The target was a T9SS type A sorting domain-containing protein from a Rhodothermales bacterium, possibly just one domain of it: MPVRTLALVCLVVLASCDTADLQNDFLEEARRAPSGVTVTNANGAIISVDDDDWRTAPLFTGKVIVEPAYPNPVSGGLVTLPIRILQFDDVTGGLFVRAFNGSNQLITLAEALDTSSPGVYTISINPGLLSAVGLHRLFLQDFLGEIVSYGDLRIE

The starting binder was a 119-residue nanobody: QVQLVESGGGLVQAGGTLKLSCAASGSISSFNLLAWYRQAPGKQRELVASITSGGFTLYADSVKGRFTISKDNAENTLYLRMNSLKPEDTAVYYCKAKRRVGASYENYWGQGTQVTVSS

The site consisted mostly of target loops. These offered hydrophobic side chains (Leu59, Phe88, Leu113, Phe143 and Leu144), the small residues Thr92 and Gly93, and the acids Asp89, Asp142 and Glu146. Ala20 contributed from a helix. The nanobody met this surface with its three complementarity-determining loops (CDR1 to CDR3) and with framework residues Tyr37, Arg45 and Trp109, which gathered around the target's Phe88.

Nanobody residues are numbered sequentially along the chain, without an antibody numbering scheme. Every structure and binding outcome here came from computation, not from experiment.

## Trial 1: Leu58 to Tyr

Changing Leu58 to Tyr in CDR2 left predicted binding about the same, and the starting design was kept. Leucine had rested against the target's Gly93 and Leu113, whereas tyrosine touched Leu113 and Asp114. Elsewhere, the binder's Tyr37 reached the target's Ser116, and its Lys98 reached Phe143. The ring apparently fitted, but these shifts brought no net benefit.

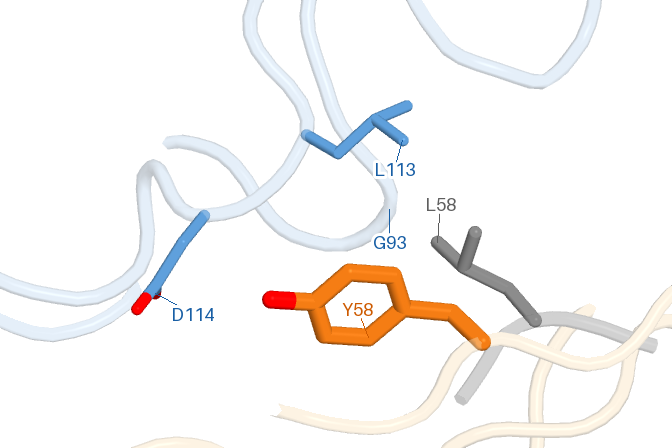
Leu58 to Tyr beside the target's Gly93, Leu113 and Asp114, with the old side chain gray, the new one orange and target residues blue. Throughout, dashed lines are the polar contacts of just the one model drawn; the text goes by what most predictions agree on, which may be fewer bonds.

## Trial 2: Thr52 to Ile

Thr52 to Ile, also in CDR2, was predicted to be harmless but no improvement, so it was set aside. Both side chains lay against the target's Phe143. The binder's Tyr37 and Lys98 gained the same contacts as in the previous trial, while its Leu58 lost Gly93. Threonine's hydroxyl seemed dispensable here.

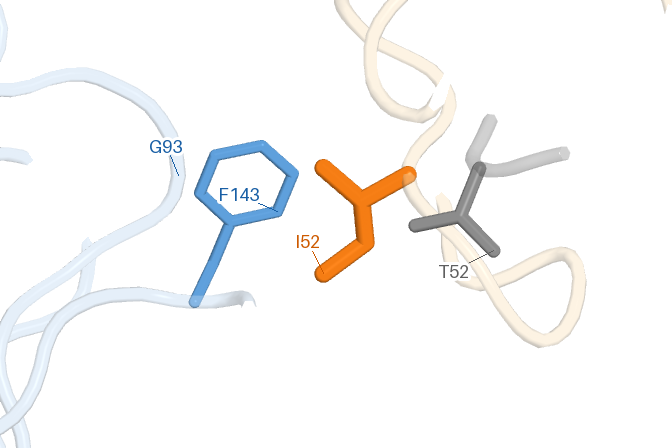
Thr52 to Ile, with the target's Gly93 and Phe143.

## Trial 3: Asn107 to Arg

Replacing CDR3's Asn107 with Arg was expected to hurt binding. Asparagine had only grazed the target's Asp89, and the arginine variant could not be placed reliably on the target. A positive charge near an acid can look attractive, but Asp89 already had a partner in the binder's Lys96, which a second long cation may have crowded.

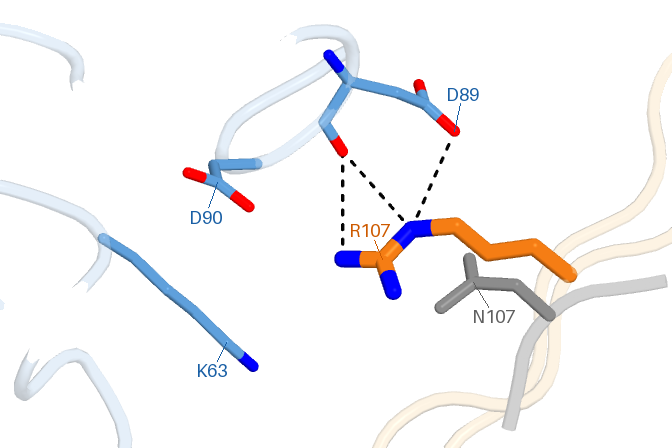
Asn107 to Arg, with the target's Lys63, Asp89 and Asp90.

## Trial 4: Leu58 to Asp

With Leu58 changed to Asp, the design ranked far worse. Leucine had covered the target's Gly93 and Leu113, while the variant had no dependable bound structure. Since tyrosine had been tolerated, the position probably needed a sizeable nonpolar surface. Aspartate offered little of that and brought a negative charge near the target's Asp114.

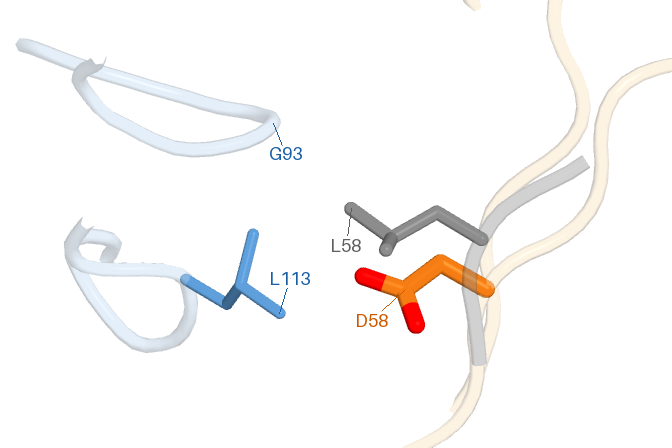
Leu58 to Asp, with the target's Gly93 and Leu113.

## Trial 5: Tyr105 to Ser

Tyr105 to Ser in CDR3 was predicted to impair binding severely. Tyrosine had done two jobs, lying against the target's Leu59 and Leu144 and hydrogen bonding to Asp142. No trustworthy arrangement emerged for the variant. Serine also has a hydroxyl, but was presumably too short to reach the acid or cover the leucines.

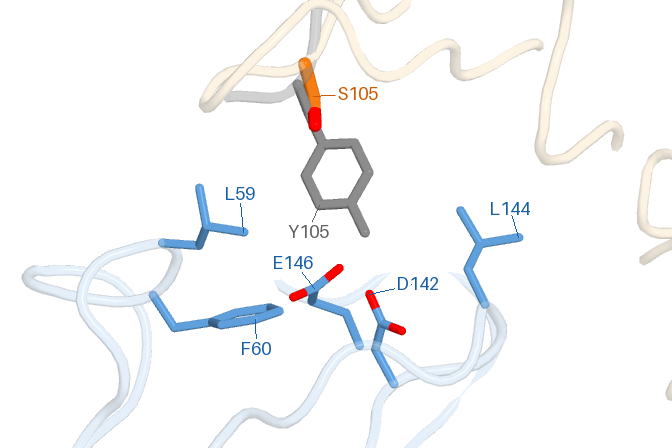
Tyr105 to Ser, with the target's Leu59, Phe60, Asp142, Leu144 and Glu146.

## Trial 6: Lys96 to Asn

The variant carrying Lys96 to Asn in CDR3 was predicted to bind more weakly. Lysine had pressed against the target's Asp89 and formed a salt bridge, a close pairing of opposite charges, with it. Asparagine's placement was uncertain, but a shorter, neutral side chain could not have supplied that pairing.

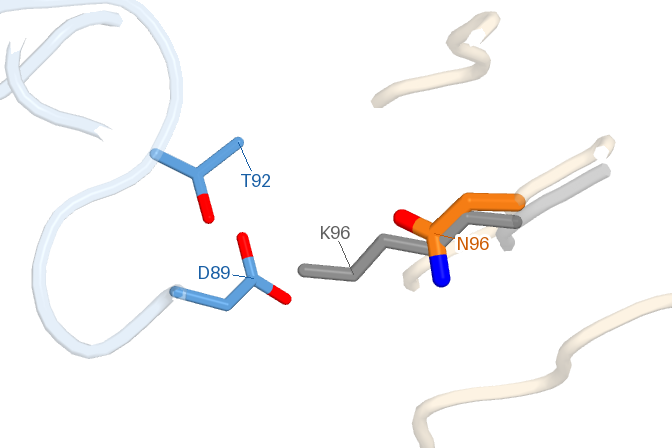
Lys96 to Asn, with the target's Asp89 and Thr92.

## Trial 7: Tyr105 to Val

Tyr105 to Val ranked worse, though less drastically than serine had. The complex was too uncertain for valine's contacts to be read. Valine may have retained a little of tyrosine's nonpolar contact with the target's Leu59 and Leu144, but it had no group able to bond with Asp142.

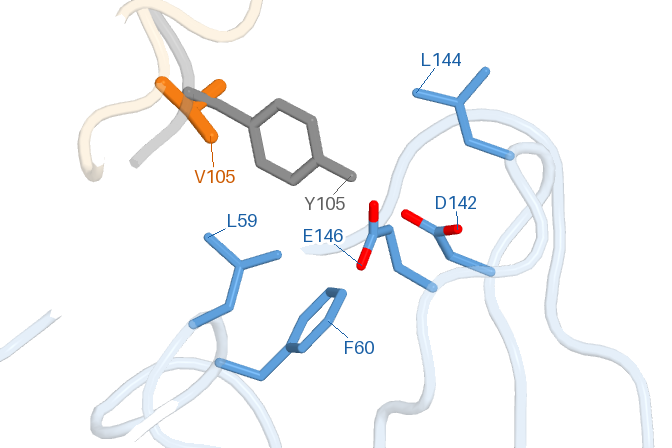
Tyr105 to Val, laid onto the earlier design's pose, with the target's Leu59, Asp142 and Leu144.

## Trial 8: Thr52 to Leu

Thr52 to Leu was predicted to be harmful. Threonine had sat against the target's Phe143, and the leucine variant gave no convincing complex. Hydrophobicity alone could not explain this, because isoleucine had been tolerated. Threonine and isoleucine both branch at the beta carbon and leucine branches farther out, so shape was the likelier cause.

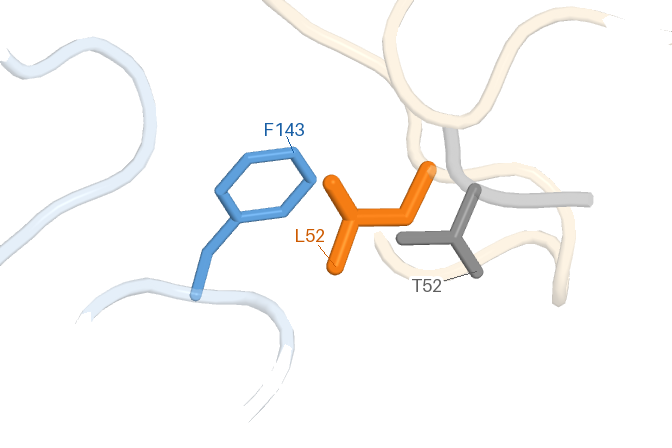
Thr52 to Leu, with the target's Phe143.

## Trial 9: Arg100 to Ala

Trimming CDR3's Arg100 to Ala was expected to hurt badly. Arginine had formed a salt bridge with the target's Glu146, and the variant's binding position was left unresolved. A methyl group has neither charge nor reach, so the substitution probably removed an anchor for the loop.

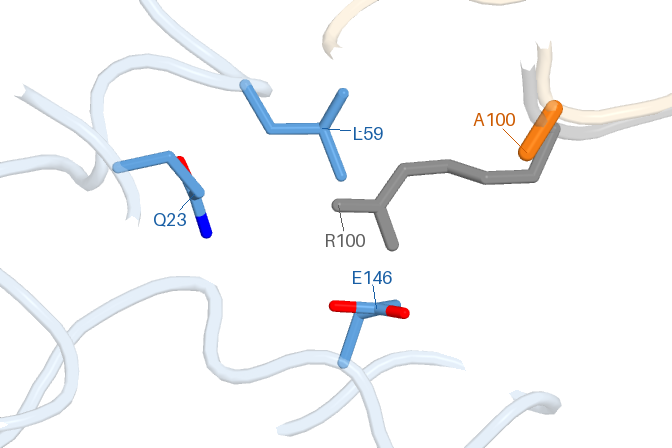
Arg100 to Ala, laid onto the earlier design's pose, with the target's Gln23, Leu59 and Glu146.

## Trial 10: Lys98 to Leu

Lys98 to Leu in CDR3 was predicted to bind far more tightly and became the best design so far. Lysine had only brushed the target's Thr92, whereas leucine settled against both Thr92 and Phe143. The binder's Leu58 lost Gly93, and its Lys96 lost some packing on Asp89 while keeping the salt bridge. The gain likely came from replacing an unpaired charge with a hydrophobic side chain beside an aromatic ring.

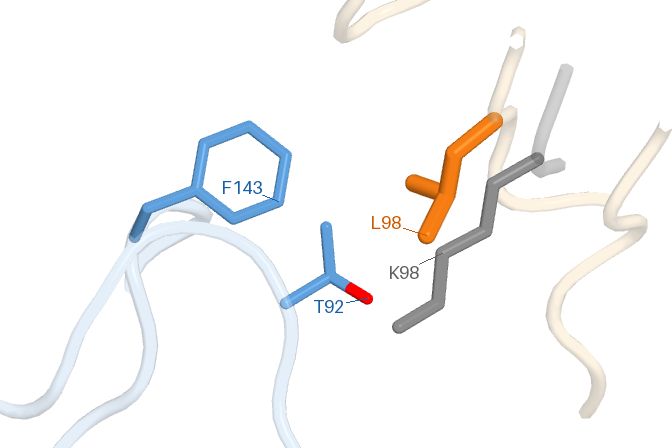
Lys98 to Leu, with the target's Thr92 and Phe143.

## Trial 11: Tyr105 to Ser

Tried again with Leu98 in place, Tyr105 to Ser ranked far worse. Tyrosine had bonded to the target's Asp142 and touched Leu144, but serine made no lasting contact. The binder's Arg100 picked up a salt bridge to Asp142, and its Phe56 met the target's Phe96 and Ala112. Meanwhile, binder residue Leu58 lost Leu113, and Lys96 and Leu98 both lost Thr92. Such scattered changes suggested that tyrosine helped position the whole nanobody.

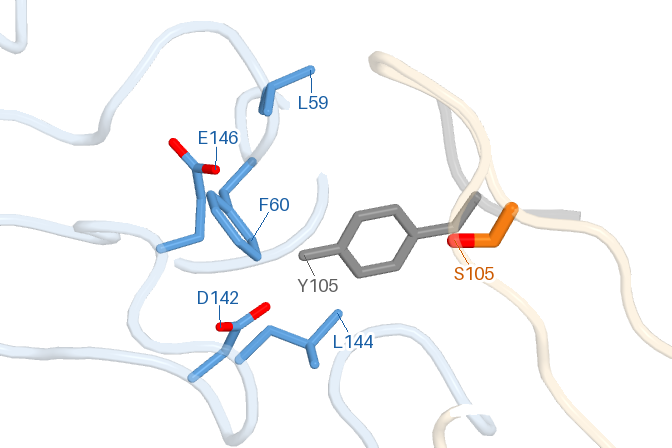
Tyr105 to Ser, with the target's Leu59, Asp142 and Leu144.

## Trial 12: Ala103 to Pro

Ala103 to Pro in CDR3 was predicted to improve binding and was carried forward with Leu98. Both alanine and proline touched Ala20 in the target's helix, so the contacts did not explain the gain. Proline restricts the backbone and may have steadied the loop in a suitable shape.

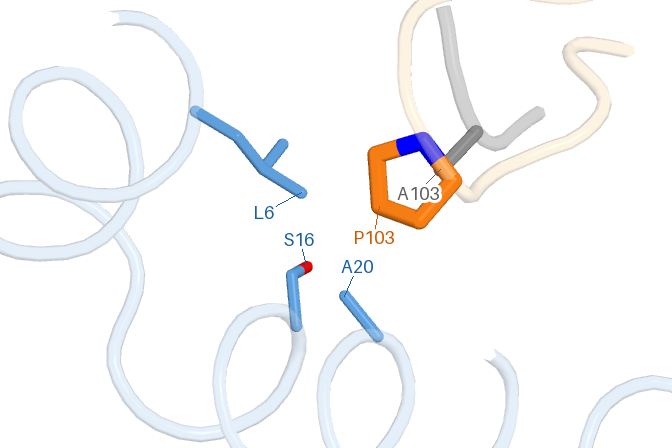
Ala103 to Pro, with the target's Leu6, Ser16 and Ala20.

## Trial 13: Lys96 to Arg

Lys96 to Arg was predicted to weaken binding sharply. In the best design so far, lysine paired with the target's Asp89 and hydrogen bonded to Thr92, while the arginine variant could not be positioned with any certainty. Asparagine had removed the charge and arginine kept it, yet both ranked lower. The spot apparently required lysine's compact tip as well as its charge.

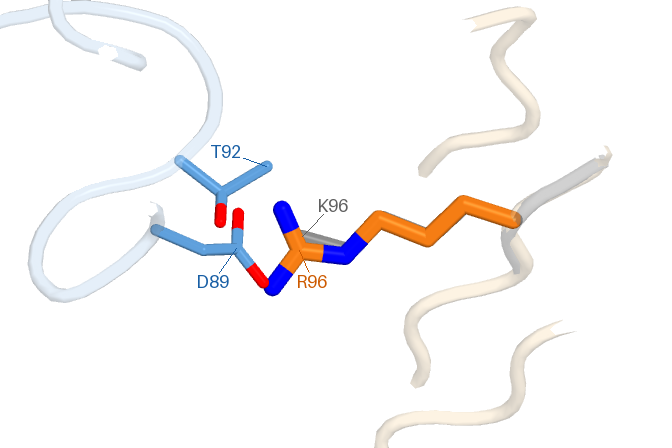
Lys96 to Arg, laid onto the earlier design's pose, with the target's Asp89 and Thr92.

## Trial 14: Arg100 to Leu

The design with Arg100 changed to Leu ranked far worse. Leucine lay against the target's Leu144 and Glu146, but arginine's salt bridge to Glu146 was gone. Unlike the lysine at position 98, this charge had a partner, and nonpolar contact seemed a poor exchange for it.

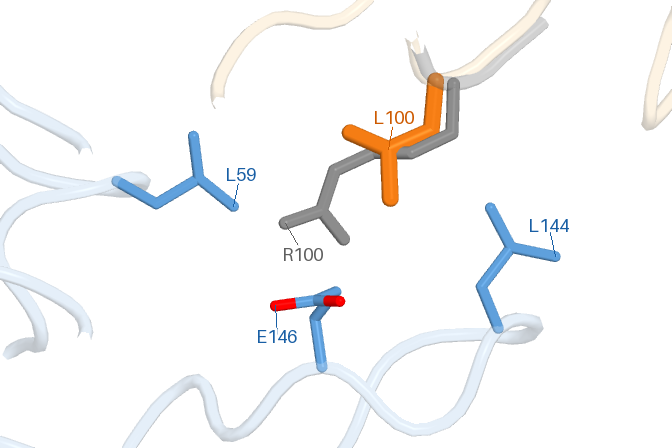
Arg100 to Leu, with the target's Leu59, Leu144 and Glu146.

## Trial 15: Leu33 to Phe

Leu33 to Phe in CDR1 was expected to help, and it joined Leu98 and Pro103 in the best design so far. Phenylalanine kept leucine's contacts with the target's Thr92 and Phe143 and extended to Gly93. Glycine leaves its backbone exposed, and the broad ring probably covered that surface well enough to outweigh a lost hydrogen bond between the binder's Tyr37 and the target's Asp89.

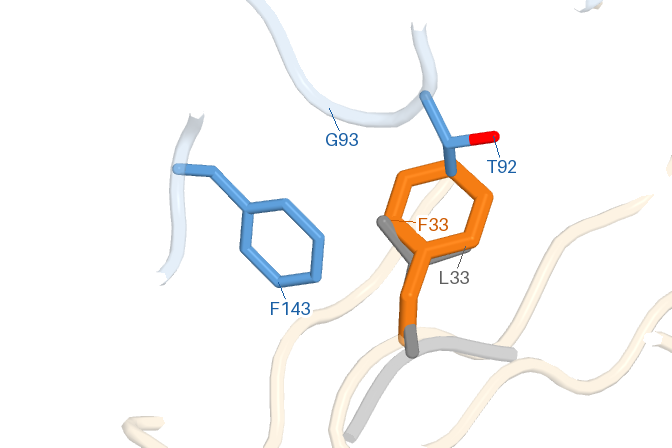
Leu33 to Phe, with the target's Thr92, Gly93 and Phe143.

## Trial 16: Phe33 to Thr

Phe33 to Thr was predicted to be very harmful. The ring had spanned the target's Thr92, Gly93 and Phe143, and no reliable complex was found without it. Phenylalanine had outranked leucine and now threonine fell far behind, suggesting that this patch rewarded hydrophobic bulk.

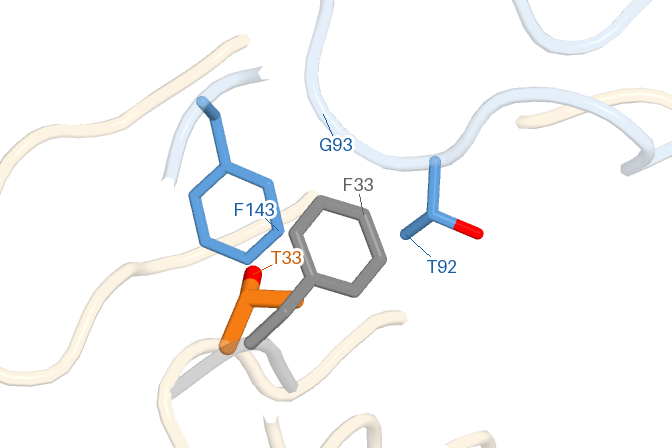
Phe33 to Thr, laid onto the earlier design's pose, with the target's Thr92, Gly93 and Phe143.

## Trial 17: Arg100 to Asn

Predicted binding was much weaker after Arg100 to Asn. Arginine had paired with the target's Glu146, whereas the variant's fit remained undefined. Small, hydrophobic and polar replacements had now all fared badly, which pointed to a need for a long, positively charged side chain.

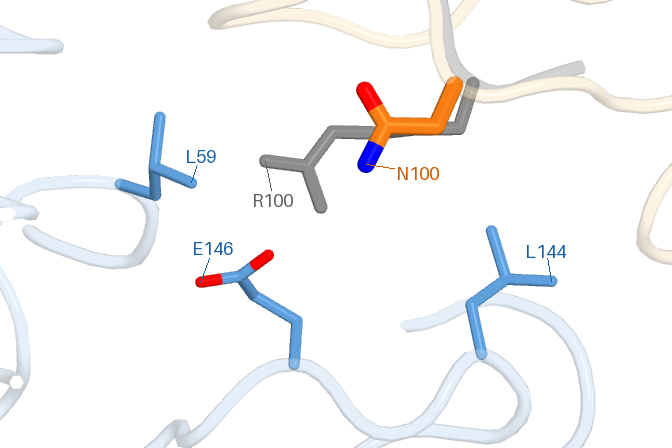
Arg100 to Asn, with the target's Leu59, Leu144 and Glu146.

## Trial 18: Tyr105 to Lys

Tyr105 to Lys was predicted to impair binding. Lysine still touched the target's Leu144 and replaced the hydrogen bond to Asp142 with a salt bridge. However, the binder's Thr52 lost Phe143 and its Pro103 lost Ala20. Together with serine and valine, this suggested that tyrosine's rigid ring mattered alongside its polar tip.

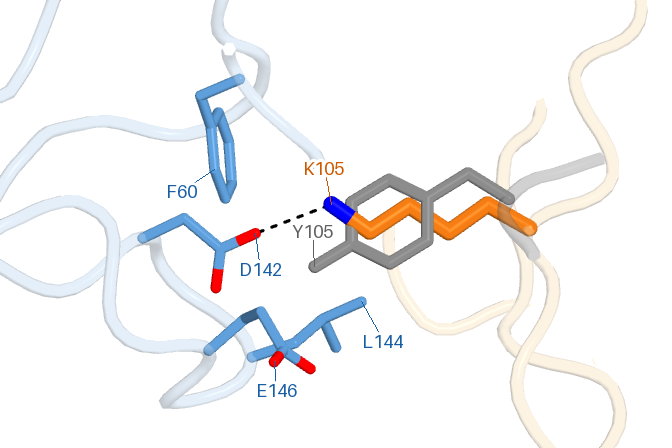
Tyr105 to Lys, with the target's Phe60, Asp142, Leu144 and Glu146.

## The final design

The best design overall combined Lys98 to Leu, Ala103 to Pro and Leu33 to Phe. It ranked far better than the start, and its interface was predicted with confidence.

Its sequence was: QVQLVESGGGLVQAGGTLKLSCAASGSISSFNFLAWYRQAPGKQRELVASITSGGFTLYADSVKGRFTISKDNAENTLYLRMNSLKPEDTAVYYCKALRRVGPSYENYWGQGTQVTVSS

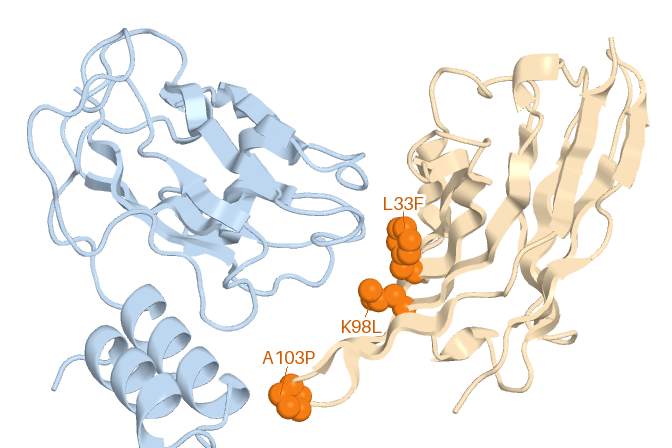
The whole final complex, with the target pale blue, the binder pale orange and side chains that differ from the start as orange spheres.

## What this target wants

The predictions favored hydrophobic cover over the target's Thr92, Gly93 and Phe143, supplied by Phe at binder position 33 and Leu at 98. Nearby, position 52 accepted beta-branched Thr or Ile, and position 58 accepted Leu or Tyr against the target's Leu113. Proline was preferred to alanine at 103, beside the target's Ala20. The framework's Tyr37, Arg45 and Trp109 stayed around the target's Phe88, although their importance went untested.

Around this hydrophobic patch, the predictions favored a particular binder partner for each target acid: Lys96 for Asp89, Arg100 for Glu146, and Tyr105 for Asp142, with that tyrosine also resting on Leu144. Every replacement tried at these positions ranked lower, even those that kept a positive charge or made a new salt bridge. The predictions also argued against a small polar residue at 33, leucine at 52, an acid at 58, an unpaired lysine at 98 and an added arginine at 107.